Substitutions in a minibinder against a Streptomyces tetratricopeptide repeat protein

The target was a tetratricopeptide repeat protein from Streptomyces, or possibly one domain of it. Its site was almost entirely helical, mixing nonpolar side chains with scattered charges. All structures and binding outcomes described here were computed, and none was measured.

Target sequence: MPLAERALRIDEAAYGPDDPYVSFDLVALATVHADLGDYATAVPLIARALRIREAHYPPDHLYIGYALLFKAQALHALNDPSAGEPARRGADILHRQLGRTHPKTEDAFALADRLRG

Starting binder, 80 residues: MSLEELIRKLAKASAEGNDEEASKTIDQIKREIMKKFPPEDPEDLPNSLYKFIVAIENASPEEAEKAAEKYIEYVKKFQQ

Structure prediction before any mutation:
């Protein structure tokens, strides 16, 4: 993925490594790795994106919610039992921001319920 | 230059192995899609761009062109 990795570096150079726009590149790159089954590479990318967003957005912001849900999915694919907490927090954020009946909120609660065990 | 023209340019630059031109074109595309982040789906456009980039990195010129036209049709949904 040389060109995709270079795409992240373009924004790091233009905005700085901790700018909110870099967090969208990180999630996008993590998504490509996850689509290829490489969740071990995806998790650190998602974690960095989440750290950036938590530093720049309110804690109940939708962008944090999306990153938490992605992190939960990636951790679950790795059989990591810590997946449940980000799934619950992400679902709560989507519920608060989008409402209970929004399809993304419903999907998030379904994920959180699966990861409870 | 329009977003559609930039997408075609990226596919061509990637297929030709012109990494410097491909990188500059990616920067231009990102600036265009940053204007269009919908509040409820902010990941959609960045994710779609990265999936497109990966699709064209190993594509023949003809495959890269077809991928670009398909991606253009997808992106048109966000220009209305």
């Amino acid at each position: 993925m040389p060109l995709a990795e270079r795409a992240l570096r373009i924004d790091e150079a233009a905005y700085g490594p901790d700018d909110p726009y870099v967090s969208f590149d990180l999630v996008a790159l993590a998504t490509v790795h996850a689509d290829l089954g490489d969740y071990a590479t995806a998790v650190p990318l998602i974690a960095r994106a989440l750290r950036i967003r938590e530093a720049h957005y309110p804690p109940d912001h939708l962008y944090i919610g999306y990153a938490l849900l992605f992190k939960a999915q990636a951790l679950h694919a790795l059989n990591d039992p810590s997946a449940g907490e980000p799934a619950r927090r992400g679902a709560d954020i989507l519920h608060r921001q989008l409402g209970r009946t929004h399809p993304k909120t419903e999907d998030a609660f379904a994920l959180a319920d699966r990861l409870r065990g | 230059m329009s977003l559609e023209e930039l997408i075609r340019k990226l596919a061509k630059a990637s297929a030709e192995g012109n990494d410097e031109e491909a990188s500059k074109t990616i920067d231009q595309i990102k600036r265009e899609i940053m204007k269009k982040f919908p509040p409820e789906d902010p990941e959609d456009l960045p994710n779609s761009l990265y999936k497109f980039i990966v699709a064209i990195e190993n594509a023949s010129p003809e495959e890269a062109e077809k991928a670009a036209e398909k991606y253009i049709e997808y992106v048109k949904k966000f220009q209305q």

The binder's second helix lay along target L3, R6, A7 and I10, while its third reached from the target's N terminus across F24, A28 and V32 to Y66. In each round, a script made substitutions in the current lead, the best design up to then.

Round 1 changed K to R at position 51, in the third helix, where the lysine formed a salt bridge with target D35. The binder bearing this substitution was predicted to stick to the target better than the starting design, and became the current lead. R51 kept the bridge, and its broad guanidinium group may have engaged the carboxylate more favorably.

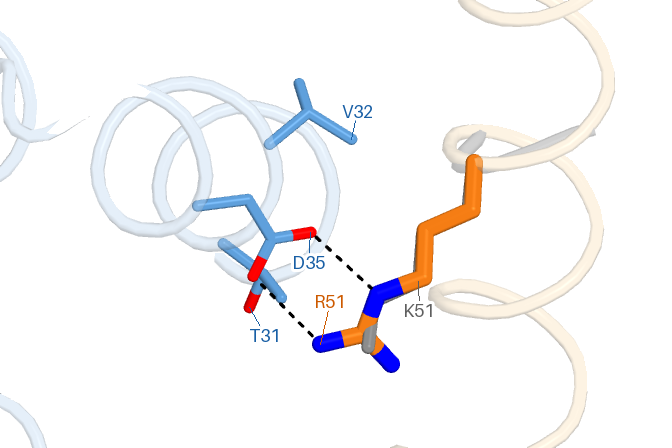
K to R at position 51 near target T31, V32 and D35, with the old side chain gray, the new one orange and target residues blue. Here and below, any dashes link polar atoms that lie close in one sampled model; a bond that most other predictions lack is treated as absent in the text.

Round 2 combined P to S at position 42 with Y to F at position 50. The proline rested on target F24, Y63 and Y66. The tyrosine lay among target A4, A7, D25, A28 and L29, hydrogen bonding to D25 and the backbone of A7 and L8. Modelling suggested roughly unchanged binding, and the lead was retained. S42 only grazed the target, while F50 kept most of the packing without the hydrogen bonds, hinting that the ring mattered more than its hydroxyl.

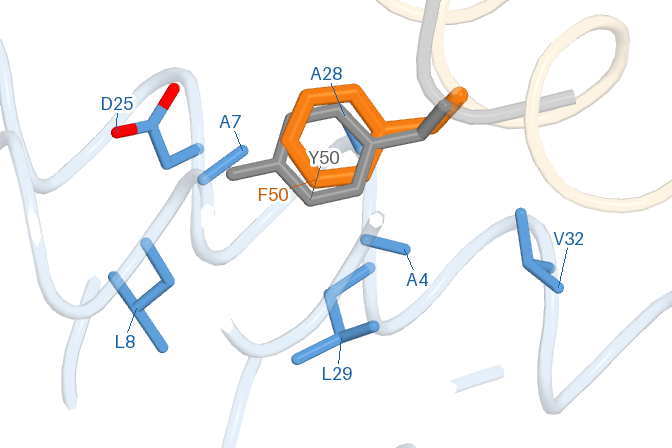
Y to F at position 50, with target A4, A7, D25, A28 and L29.

Round 3 paired Y to K at position 50, in that same pocket, with E to Q at position 57. The glutamate touched target M1, P2 and L3 and hydrogen bonded to the L3 backbone. Carrying both, the binder was expected to attach far less firmly, and was set aside. It could not be placed reliably on the target. A charged chain probably suited the largely nonpolar pocket poorly, although Q57 may have contributed.

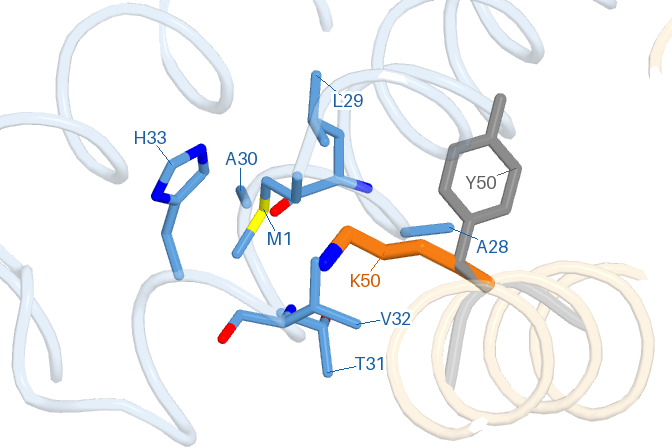
Y to K at position 50, overlaid on the earlier design's pose, with target A28, L29 and V32.

Round 4 changed D to E at position 19 and R to Q at position 51, whose original residues formed salt bridges with target R6 and D35, respectively. The variant was predicted to associate less readily than the current lead, and was dropped. E19 still paired with R6, but Q51 only brushed T31, V32 and D35. The missing positive charge was the likelier cause.

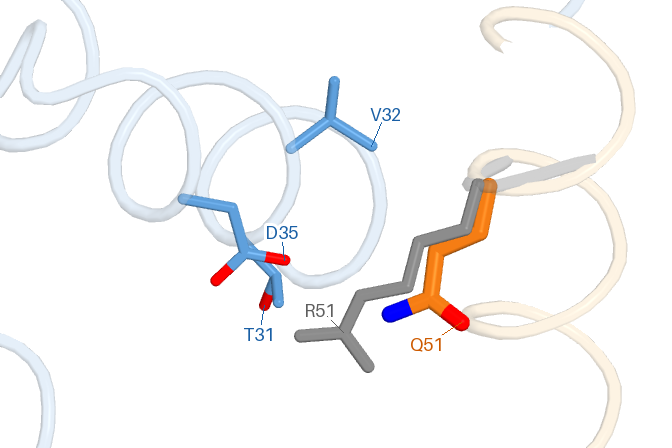
R to Q at position 51, with target T31, V32 and D35.

Round 5 again changed D to E at position 19, opposite target R6, now with Y to R at position 50, in the pocket by target A28 and L29. In the prediction, this binder held on far more loosely than the current lead, which stayed. No dependable binding arrangement emerged. Since E19 had allowed a defined complex in round 4, the charge at position 50 was the main suspect.

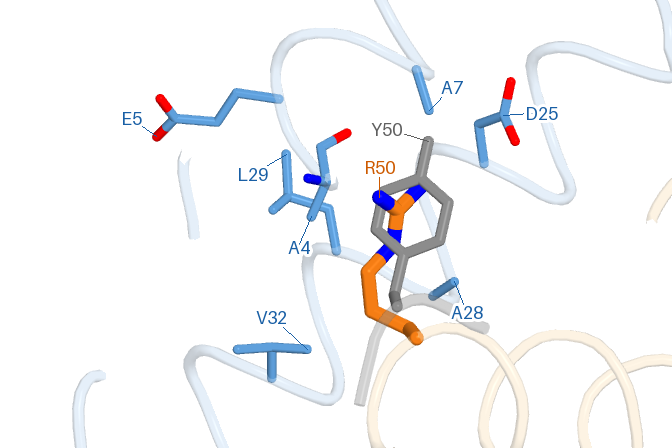
Y to R at position 50, with target A4, A7, D25, A28 and L29.

Round 6 changed S to I at position 14, in the first helix, where the serine scarcely reached target L3. The binder bearing it was predicted to stick less well than the current lead, and was not kept. I14 settled against L3, but binder I26 lost target L3 and A7, and binder D27 lost target I10. The added bulk may have displaced the second helix.

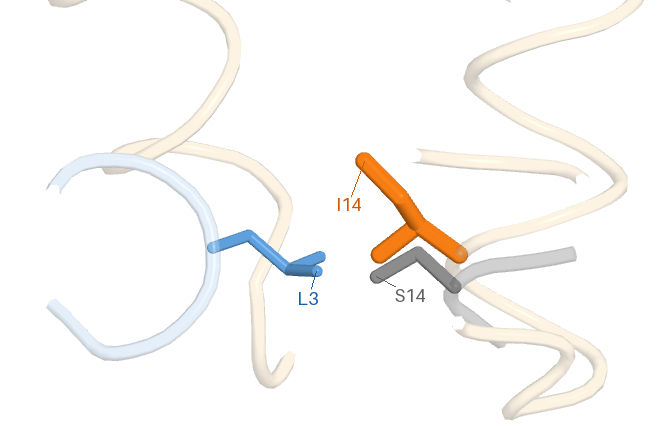
S to I at position 14, with target L3.

Round 7 combined S to D at position 23 with P to M at position 46. The serine hydrogen bonded to target R6, and the proline lay against target F24. The calculation suggested better binding, and this variant became the lead. D23 formed a salt bridge with R6 and touched I10, while M46 stayed on F24, now joined by binder M34. Either charge pairing or better coverage of the aromatic ring could have helped.

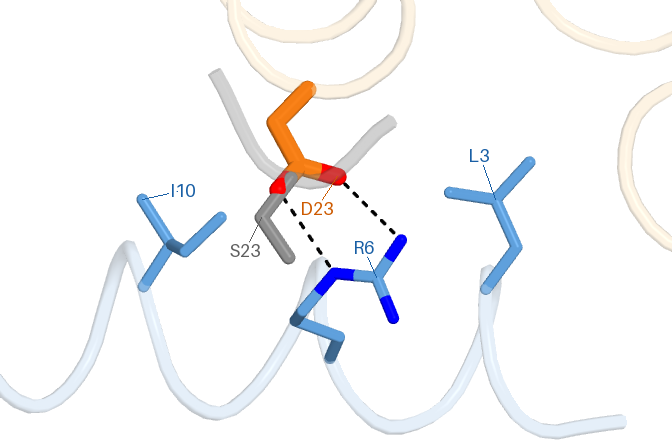
S to D at position 23, with target L3, R6 and I10.

Round 8 changed E to Q at position 43, where the glutamate contacted target V27 and Y66 and formed a salt bridge with target R53. Carrying it, the binder was expected to attach less firmly, so the lead stood. Q43 hydrogen bonded to R53 and the F24 backbone, but these neutral bonds apparently could not replace the ion pair.

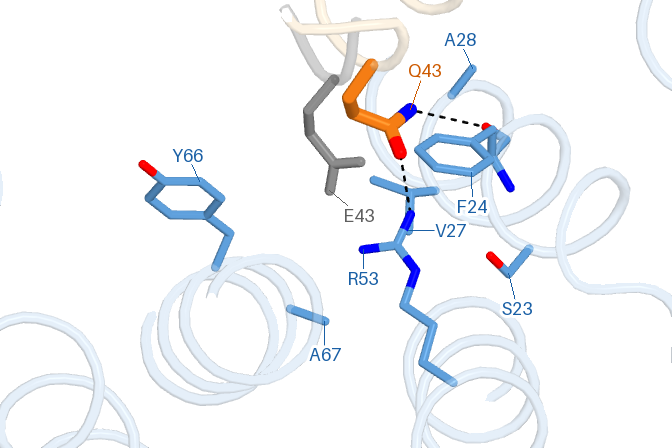
E to Q at position 43, with target F24, V27, R53 and Y66.

Round 9 changed I to L at position 53 and E to D at position 57. The isoleucine sat against target L3 and A4, and the glutamate met target M1 and L3, bonding to the latter's backbone. The variant was predicted to associate less readily than the current lead, and was discarded. Both new residues preserved these contacts, but binder A22 and I26 lost target L3. Altered side-chain shapes may have disturbed the fit around that leucine.

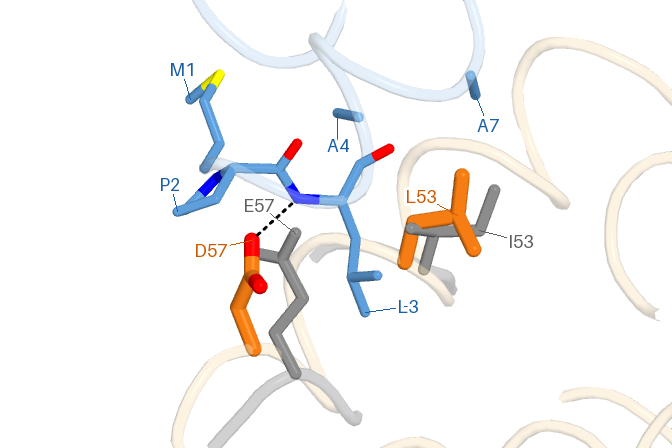
I to L at position 53 and E to D at position 57, with target M1, P2, L3 and A4.

Round 10 changed V to A at position 54, which rested against target V32. Afterward, the modelled binder held on more loosely than the current lead, and the valine was retained. A54 still reached V32, but presumably buried less nonpolar surface.

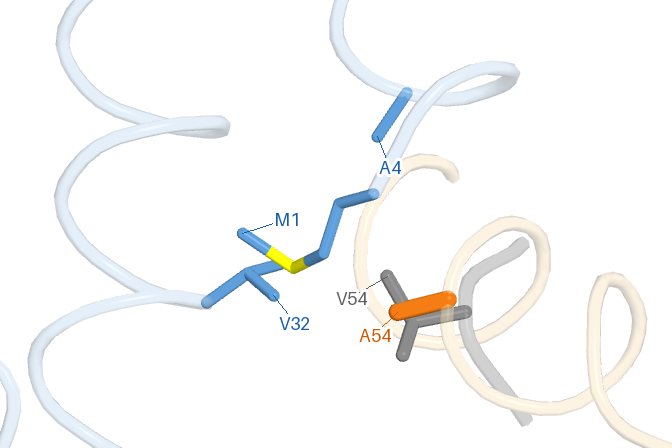
V to A at position 54, with target M1, A4 and V32.

Round 11 changed K to V at position 30, in the second helix. The lysine formed salt bridges with target D11 and D25, hydrogen bonded to the A7 backbone and leaned on Y21. The binder bearing valine was predicted to stick far worse than the current lead, and was abandoned. V30 touched only D11, probably leaving two neighboring carboxylates without their shared countercharge.

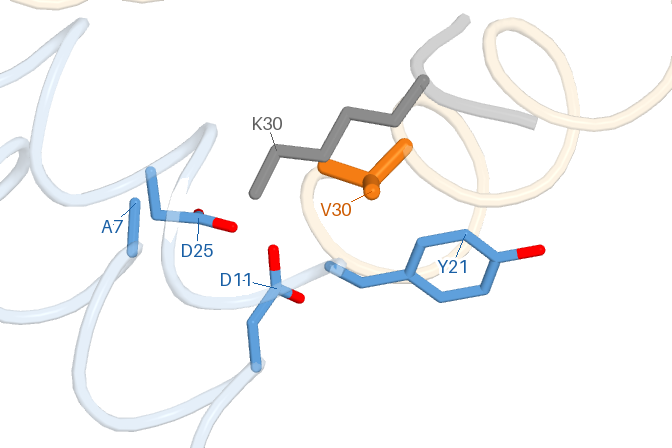
K to V at position 30, with target A7, D11, Y21 and D25.

Round 12 paired E to I at position 43, the partner of target R53, with I to K at position 53, beside target L3 and A4. Modelling suggested far poorer binding, leaving the lead in place. The complex had no trustworthy arrangement. One substitution removed an ion pair and the other put charge against a nonpolar patch, so either could have been responsible.

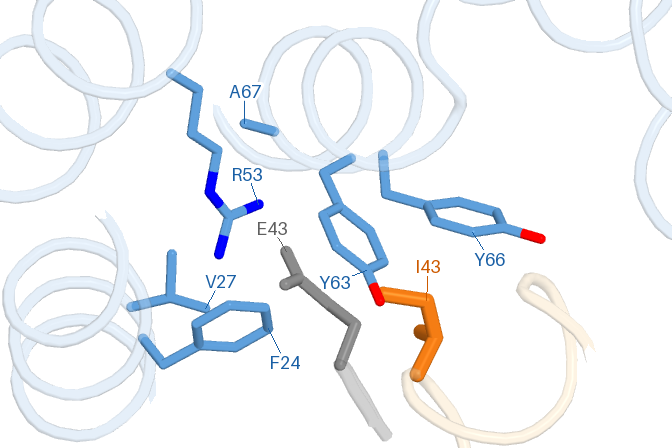
E to I at position 43, with target F24, V27, R53 and Y66.

Round 13 changed N to D at position 47, which lay against target T31. With this substitution the binder was expected to attach less firmly, and the asparagine stayed. D47 made only faint contact with V27, A28 and T31, which offered no positive charge to offset the likely cost of shielding a carboxylate from water.

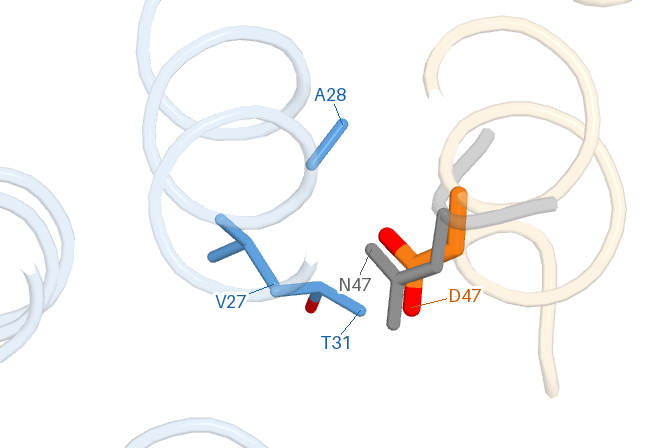
N to D at position 47, with target V27, A28 and T31.

Round 14 changed D to N at position 27 and R to N at position 51. The aspartate sat near the like charge of target D11, and the arginine paired with target D35. The variant was predicted to associate less readily than the current lead, and was not adopted. N27 skimmed I10 and D11, and N51 hydrogen bonded to D35. Losing the salt bridge plausibly outweighed any relief of repulsion.

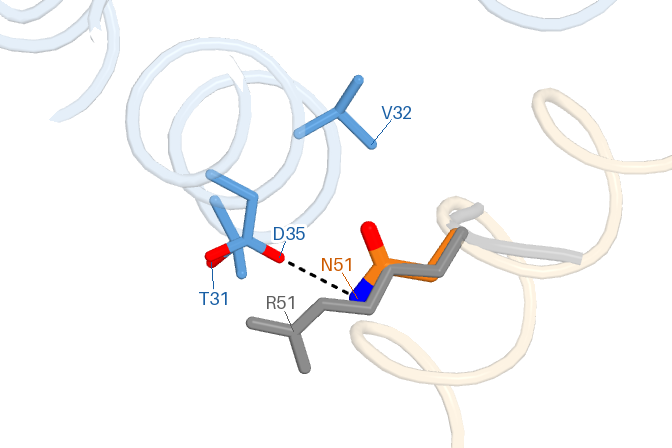
R to N at position 51, with target T31, V32 and D35.

Round 15 changed D to S at position 23 and R to K at position 51, whose existing residues bridged to target R6 and D35. The modelled binder held on about as tightly as the current lead, which remained. S23 hydrogen bonded to R6, and K51 kept the D35 bridge. This tolerance suggested that arginine's advantage depended on context, and pointed indirectly to M46 for the gain in round 7.

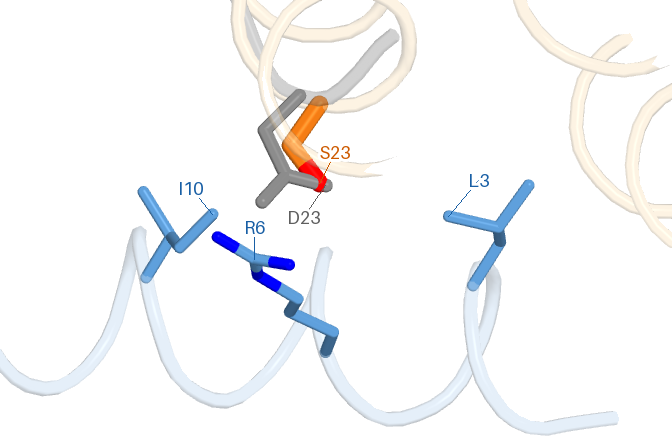
D to S at position 23, with target L3, R6 and I10.

Round 16 changed D to P at position 23, where the aspartate touched target I10 and paired with R6. The binder bearing proline was predicted to stick about as well as the current lead, and did not replace it. P23 rested against R6, whose salt bridges to binder positions 19 and 23 both disappeared, implying that they contributed little.

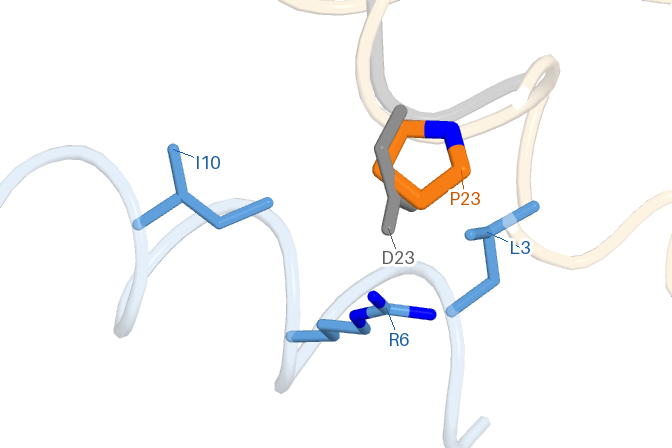
D to P at position 23, with target L3, R6 and I10.

Round 17 combined P to K at position 42 with Y to Q at position 71. The proline by then only grazed target F24 and Y63, and the tyrosine, in the fourth helix, had no persistent target contact. The calculation suggested better binding, and the variant became the lead. K42 was equally marginal and Q71 made no steady contact, so the interface did not explain the gain.

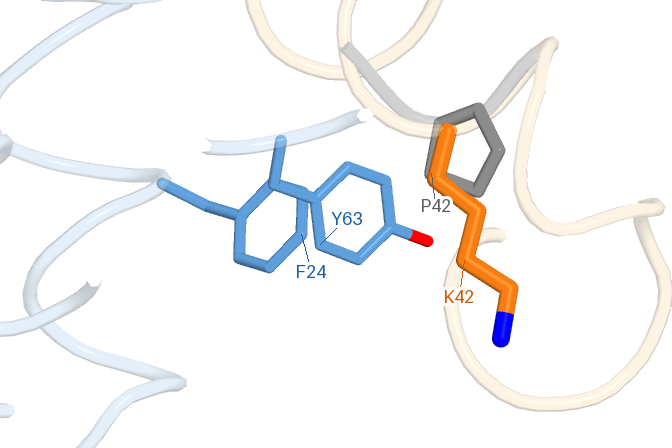
P to K at position 42, with target F24 and Y63.

This last variant was the best overall, with a confidently modelled interface and far better predicted binding than the starting design. It carried D23, K42, M46, R51 and Q71.

Final binder: MSLEELIRKLAKASAEGNDEEADKTIDQIKREIMKKFPPEDKEDLMNSLYRFIVAIENASPEEAEKAAEKQIEYVKKFQQ

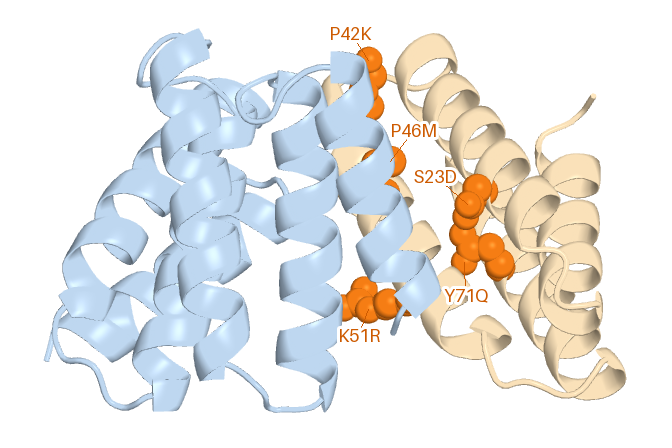
The final complex, with the target pale blue, the binder pale orange and side chains differing from the start as orange spheres.

Overall, the predictions favored a nonpolar center with matched charges around it. On the binder, this meant an aromatic ring at position 50 in the pocket lined by target A4, A28 and L29, isoleucine at 53 against target L3 and A4, and valine at 54 against target V32. Methionine at 46 over target F24 and glutamate at 57 by the target's N terminus were also favored, though neither was tested alone. The preferred charges were lysine at 30 for target D11 and D25, glutamate at 43 for target R53, and a basic residue at 51 for target D35. Positions 23 and 42 appeared permissive.

The predictions argued against neutralizing those three charges, placing a carboxylate at 47, shrinking the side chain at 54 or adding bulk at 14. Positive charge at 50 or 53 also looked best avoided, although that evidence came only from paired substitutions.